A phenylalanine in a loop, near a helix rich in acidic residues, marks the site where a nanobody is modelled against 2-amino-4-hydroxy-6-hydroxymethyldihydropteridine pyrophosphokinase from unclassified Candidatus Omnitrophota. All structures and outcomes here are computed, and none has been tested experimentally.

Target sequence: MPLVFLGVGSNLGDREARLDEAAERLTATPGIGHLRFSPVYETDPVDASGGKFLNAVWSFETRMRPREVLAVLQTLEVKAGRVRKARNEPRPLDLDLLTYGDAIIREDGLIVPHPRMHERYFVLKPFCDLAPEWIHPELGQTARDLLLKVEGMD

Starting nanobody: EVQLQESGGGLVQAGGSLRLSCAASGRTDRILIMGWFRQAPGKEREFVAEIYPARGSTYYADSVKGRFTISRDNAKNTVYLQMNSLKPEDTAVYYCAAIRAPLGSSQYWGQGTQVTVSS

Predicted complex (target, then binder):
Amino acid sequence: MPLVFLGVGSNLGDREARLDEAAERLTATPGIGHLRFSPVYETDPVDASGGKFLNAVWSFETRMRPREVLAVLQTLEVKAGRVRKARNEPRPLDLDLLTYGDAIIREDGLIVPHPRMHERYFVLKPFCDLAPEWIHPELGQTARDLLLKVEGMD
Amino acid sequence: EVQLQESGGGLVQAGGSLRLSCAASGRTDRILIMGWFRQAPGKEREFVAEIYPARGSTYYADSVKGRFTISRDNAKNTVYLQMNSLKPEDTAVYYCAAIRAPLGSSQYWGQGTQVTVSS
């Protein structure tokens, strides 16, 4: 079964409760197994709007296709109170599909590996808590190597 | 804050059966996953089986599929591992494990129970 990694974030309301509720819903979702959770990190927002984020990386195995996984994530975001507004509102829950096995997918609304995951400390740090030896299929580097580059260790 | 206590280990002949139990105590609300791992002498701890209390789904390592069954008592925070058709290769210390919300917590482990399968 393909191993999937998710980026998880929240910067609105009771952020811990949003993450916990999403995890509970995910454990109740058919077709998801071997679910693992990284430690949670508090980080500054990327564009400096809104409050600080809680960020984590989660992983699971599934036979669902990538678009079916994406649909599950979108449903979980809606259940956590995501609303469609004209303004850039802070979100109670963000779930980003980071990887789907070793696949490289470039389709409308579905890009894996996530195009910016290798640039983001708030993704790479918790990713390395789960899978430091994971190899990015396009870049050929481990998650640990990518983290070191972002930290400026090169 | 979650204490896990395994029981039911012992010595059994190849082809035999054992049933392991794991009772959870302490802060047992919001347990998301419970399961079993094992560690043979000189080897790394390996996944055996897990159960998701919210829907009762189960997952198994390939090496035990069809021989082992994980189950949970819905009224208790207790999981069981029914081990049938035991082989000498199943000899290990078996550990219960749990993950609970809030997610900031580490995975919880029991102290382990020895299973020995003689030929």

Numbering runs sequentially along each chain, without an antibody scheme. Each variant makes substitutions in the template, the best nanobody so far.

The first variant is A101L+P102L in CDR3, where A101 rests against target D20 and P102 grazes it. It is predicted to bind worse than the starting template. L101 reaches target L19 and F37, but binder L103 loses its backbone hydrogen bond to D20, suggesting that the added bulk displaces the loop.

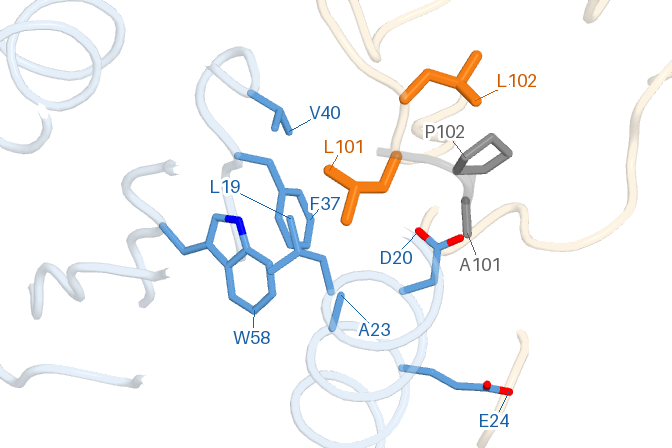
A101L+P102L near target L19, D20 and F37, with old side chains gray, new ones orange and target residues blue. Only one of the repeated predictions is pictured each time, with dashes for its possible hydrogen bonds; only those that persist from model to model count as bonds in the text.

R55N+I99Y replaces a CDR2 arginine lying along target A28, T29 and P30, and a CDR3 isoleucine touching target F37. The pair is predicted to stabilize the complex and enters the template. N55 hydrogen-bonds to the backbone of A28 and Y99 to that of F37, so either could supply the gain.

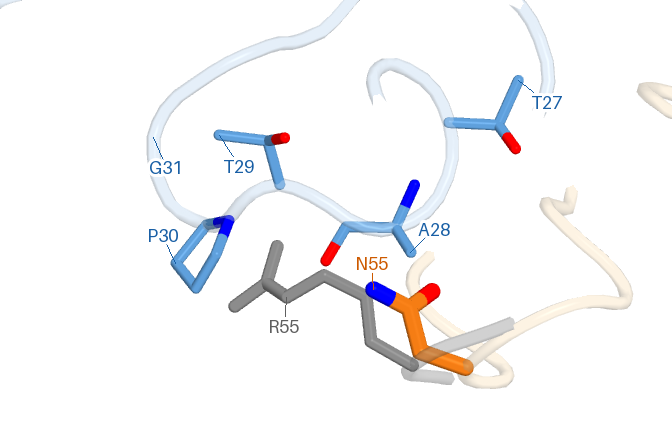
R55N beside target T27, A28, T29 and P30.

R30Y+E50H alters two salt bridges, from R30 in CDR1 to target E24 and from E50 in CDR2 to target R36. E50 also bonds to the target backbone at H34. Predicted binding is far worse, and the nanobody cannot be placed reliably. Losing both charge pairs is a plausible cause.

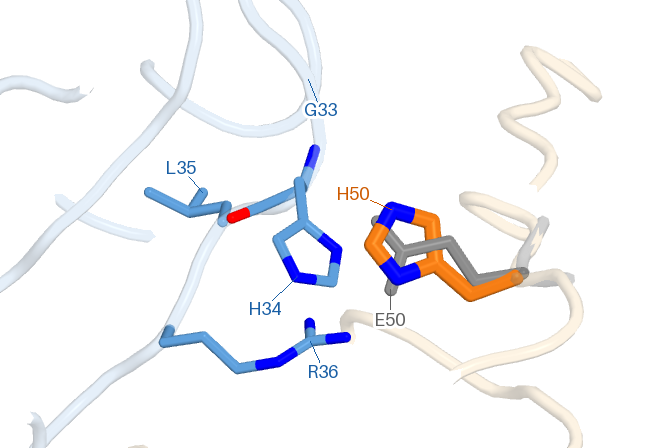
E50H laid onto the template's pose, near target H34 and R36.

In I33A+P53R+N55R, the isoleucine touches target L35, the proline has no lasting partner, and the asparagine bonds to target A28. This combination is predicted to destabilize the complex greatly. Neither A33 nor R53 holds a contact, and R55 meets A28 without the hydrogen bond. Lost packing and lost polar contacts probably add up.

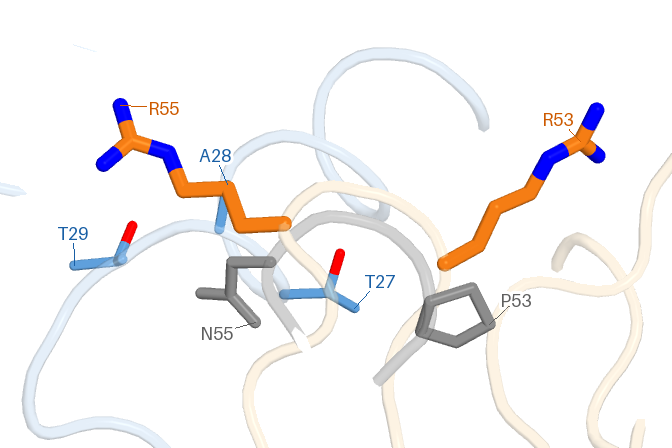
N55R and P53R with target T27, A28 and T29.

L32S+Y99L changes a CDR1 leucine set against target E24 and F37, and the tyrosine that contacts target R36 and bonds to F37. The variant is predicted to bind much worse. S32 touches target T27 instead, while L99 keeps only its packing with F37. A looser hold around that aromatic ring may be responsible.

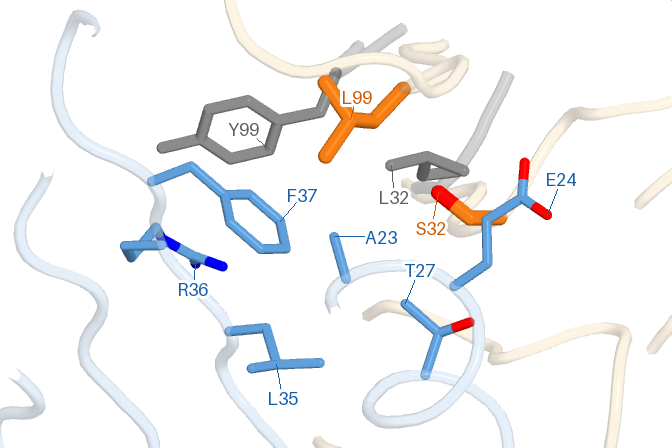
L32S+Y99L among target E24, T27, R36 and F37.

Y99L+P102A replaces the same tyrosine along with the proline that brushes target D20. The prediction is a large loss of stability. A102 gains a backbone hydrogen bond to D20, but the tyrosine's bond disappears and binder L103 leaves target F37 and W58, losses that seem to outweigh it.

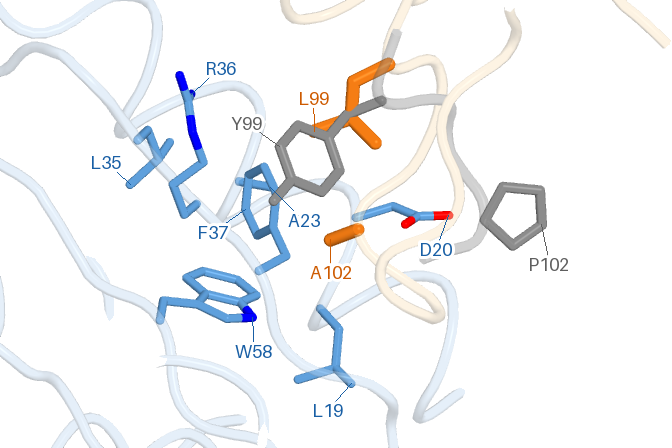
Y99L+P102A with target D20, F37 and W58.

I33R+E50P puts a charge where isoleucine meets target L35, and a proline where glutamate pairs with target R36. It is predicted to bind far worse, with no dependable binding geometry. Proline cannot form the salt bridge and may distort the backbone, while arginine is a poor match for a hydrophobic neighbor.

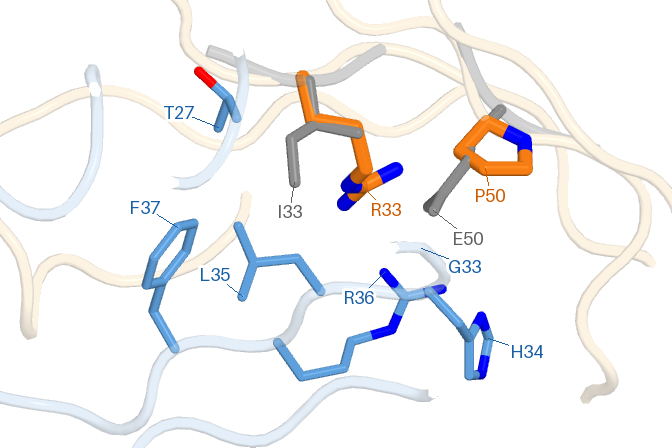
I33R+E50P superimposed on the template's pose, near target L35 and R36.

I33F+L103M keeps both positions hydrophobic. I33 touches target L35, while L103 lies on target F37 and W58 and bonds through its backbone to D20. Together the substitutions are predicted to destabilize the complex. F33 adds target T27, and M103 trades the aromatic pair for neighbors including target L19 and V40. Wider contact apparently need not mean a better fit.

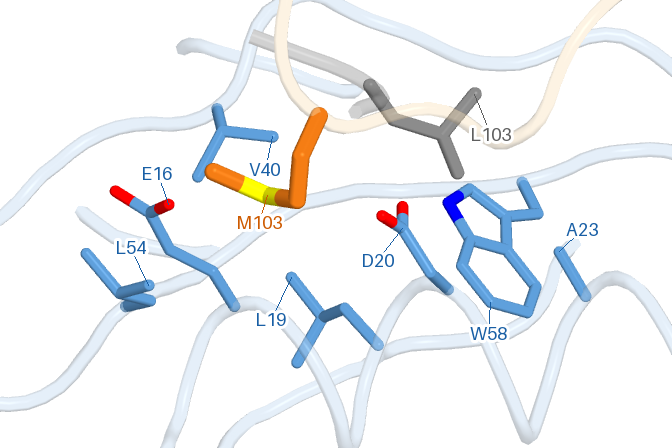
L103M amid target E16, L19, D20, V40 and W58.

Y99L+L103Y swaps two CDR3 residues that both touch target F37. Predicted binding is about unchanged, and the template stays. Y103 hydrogen-bonds to target W58 and the backbone of S38, which may compensate for the bond lost at binder position 99.

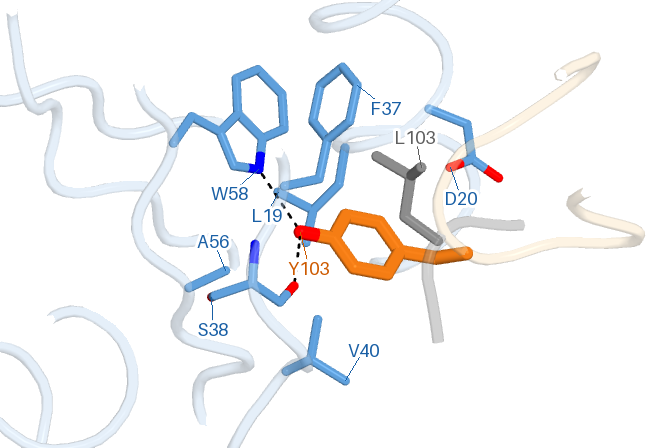
L103Y with target L19, S38, V40 and W58.

L32F+E50G+L103F enlarges two leucines that contact target F37 and removes the side chain paired with target R36. The complex is predicted to be far less stable, and its arrangement becomes uncertain. Every replacement of E50 has ended this way, which points to its salt bridge, although it never changes alone.

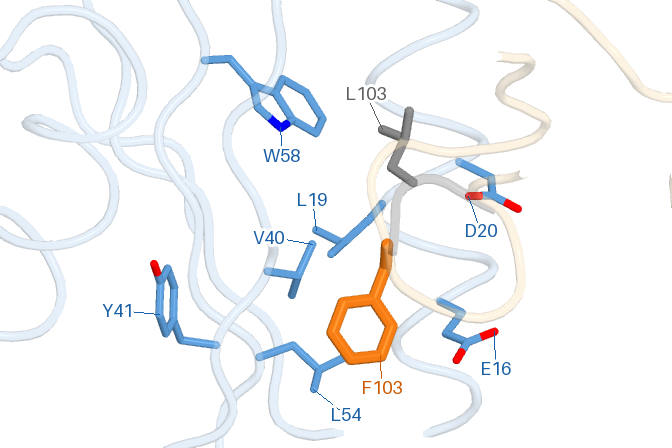
L103F near target L19, V40 and W58.

L32V+P53R+P102A trims the leucine on target E24 and F37 and replaces two prolines, P53 without a steady contact and P102 skimming target D20. This variant is predicted to bind better and becomes the template. V32 keeps its partners and adds target A23, A102 touches target E16 and bonds through its backbone to D20, and R53 remains unengaged. Alanine offers the backbone NH that proline lacks, a likely benefit, though the same bond did not rescue Y99L+P102A.

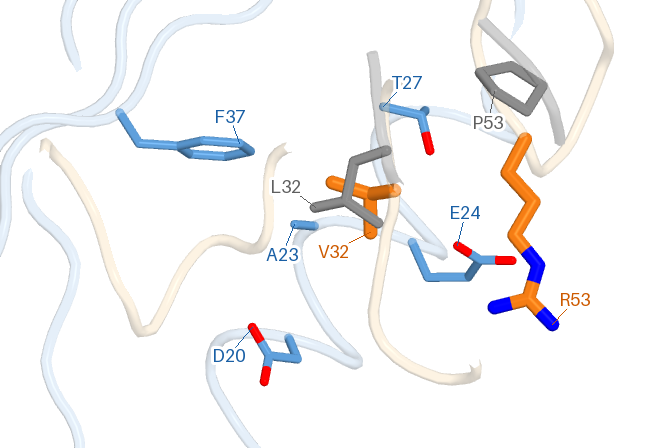
L32V and P53R with target A23, E24 and F37.

N55R+S105T changes the asparagine, now bonded to the backbone of target T27, and a CDR3 serine against target P39. Binding is predicted to worsen. T105 still meets P39, whereas R55 lies on target A28 and P30 without a hydrogen bond. Binder E50 and Y52 also lose bonds, suggesting a less well seated CDR2.

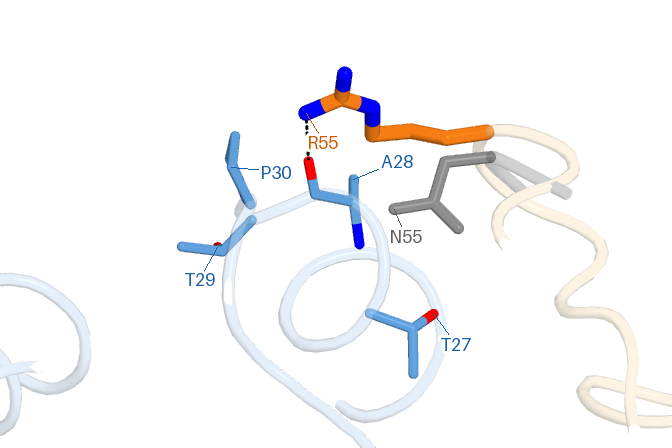
N55R beside target T27, A28 and P30.

N55R+S106Y replaces that same T27-bonded asparagine, together with a serine that has no regular target partner. Predicted stability hardly moves, so the template is retained. R55 touches target T27 and A28, and Y106 finds no partner. New contacts from binder Y52 to target L35 and R36 may offset the missing asparagine bond.

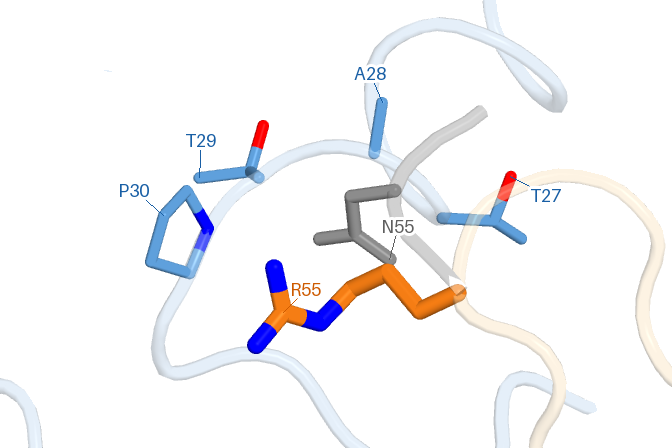
N55R with target T27, A28, T29 and P30.

A101V+A102L enlarges two alanines whose backbones bond to target D20. A101 also nestles against target L19, F37 and W58, and A102 against E16. The pair is predicted to destabilize the complex severely. Both new residues touch D20 but neither bonds to it, and V101 loses W58. As with A101L+P102L, bulk seems to hold the backbone away from the carboxylate.

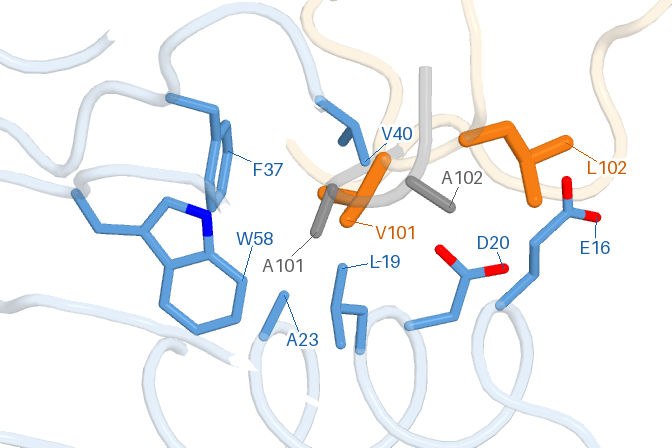
A101V+A102L among target E16, L19, D20, F37 and W58.

Y52L+Y99A removes two aromatic rings. Y52 in CDR2 touches target T27 and bonds to the target backbone at I32, H34 and L35, while Y99 by now only leans on target F37. The variant is predicted to bind better, and both substitutions join the template. L52 retains just T27, and A99 scarcely reaches F37. These local losses do not explain the gain. A shift in seating may contribute, since binder R30 exchanges a salt bridge to target D14 for bridges to E21 and E24.

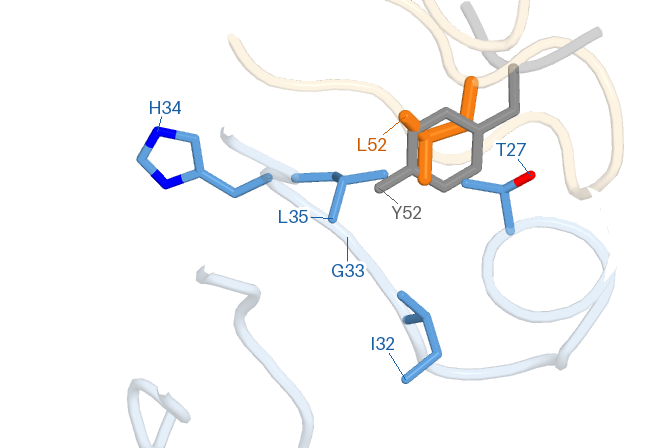
Y52L near target T27, I32, H34 and L35.

Y59S+R100V changes a CDR2 tyrosine resting on target H34 and a CDR3 arginine paired with target D20. Much worse binding is predicted, and no trustworthy pose emerges. Valine cannot preserve the salt bridge and serine offers little packing surface, so either loss could matter.

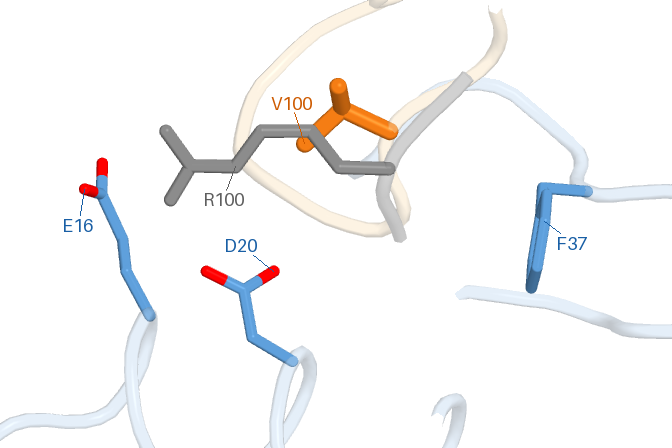
R100V with target E16, D20 and F37.

I33Y+Y59R+S105Y spans all three CDRs. I33 contacts target L35 and F37, Y59 meets target H34, and S105 touches target P39 while pairing backbone to backbone with S38. The substitutions are predicted to destabilize the complex greatly, leaving the new contacts unresolved. The tyrosines may crowd their sites, or R59 may sit poorly near the target's basic R36.

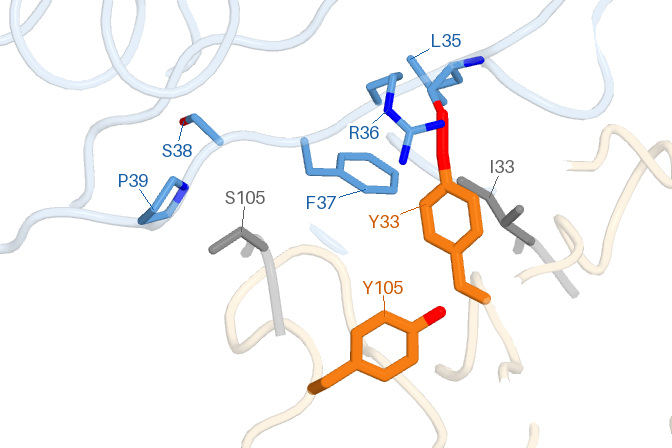
I33Y and S105Y along target L35, F37, S38 and P39.

The best design overall is the template produced by Y52L+Y99A. Relative to the start it carries L32V+Y52L+P53R+R55N+I99A+P102A, and it is predicted to bind far better, with a confidently modelled interface.

Final nanobody: EVQLQESGGGLVQAGGSLRLSCAASGRTDRIVIMGWFRQAPGKEREFVAEILRANGSTYYADSVKGRFTISRDNAKNTVYLQMNSLKPEDTAVYYCAAARAALGSSQYWGQGTQVTVSS

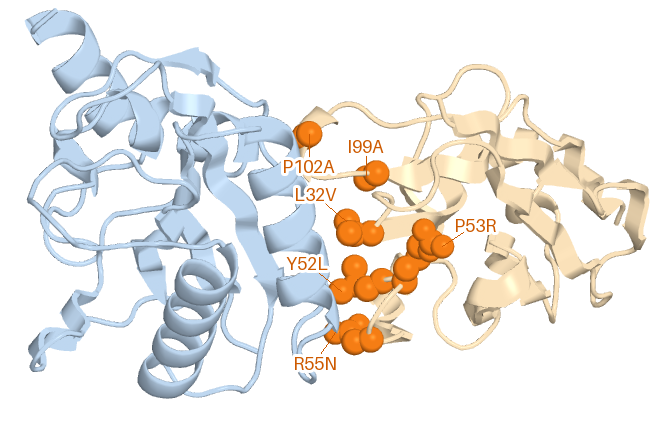
The final complex, with the target pale blue, the binder pale orange and side chains that differ from the start as orange spheres.

Against this target, the predictions favor small residues at binder positions 101 and 102, which let the CDR3 backbone bond to target D20. They favor modest aliphatic side chains, V32 and I33, around target F37 and L35. Complementary charges flank this patch: binder R30 faces target E21 and E24, R100 faces D20, and E50 faces R36. At the edges, binder N55 bonds to the target backbone around T27, Y59 covers target H34, and S105 pairs with target S38.

The predictions discourage bulk at 101 and 102, removal of the salt bridges, and replacement of I33 or Y59, whereas binder positions 52 and 99 can do without aromatic rings in a suitable background. Because every substitution comes with others, these preferences are inferences from combinations. Together they favor close backbone approach and matched charges over larger side chains.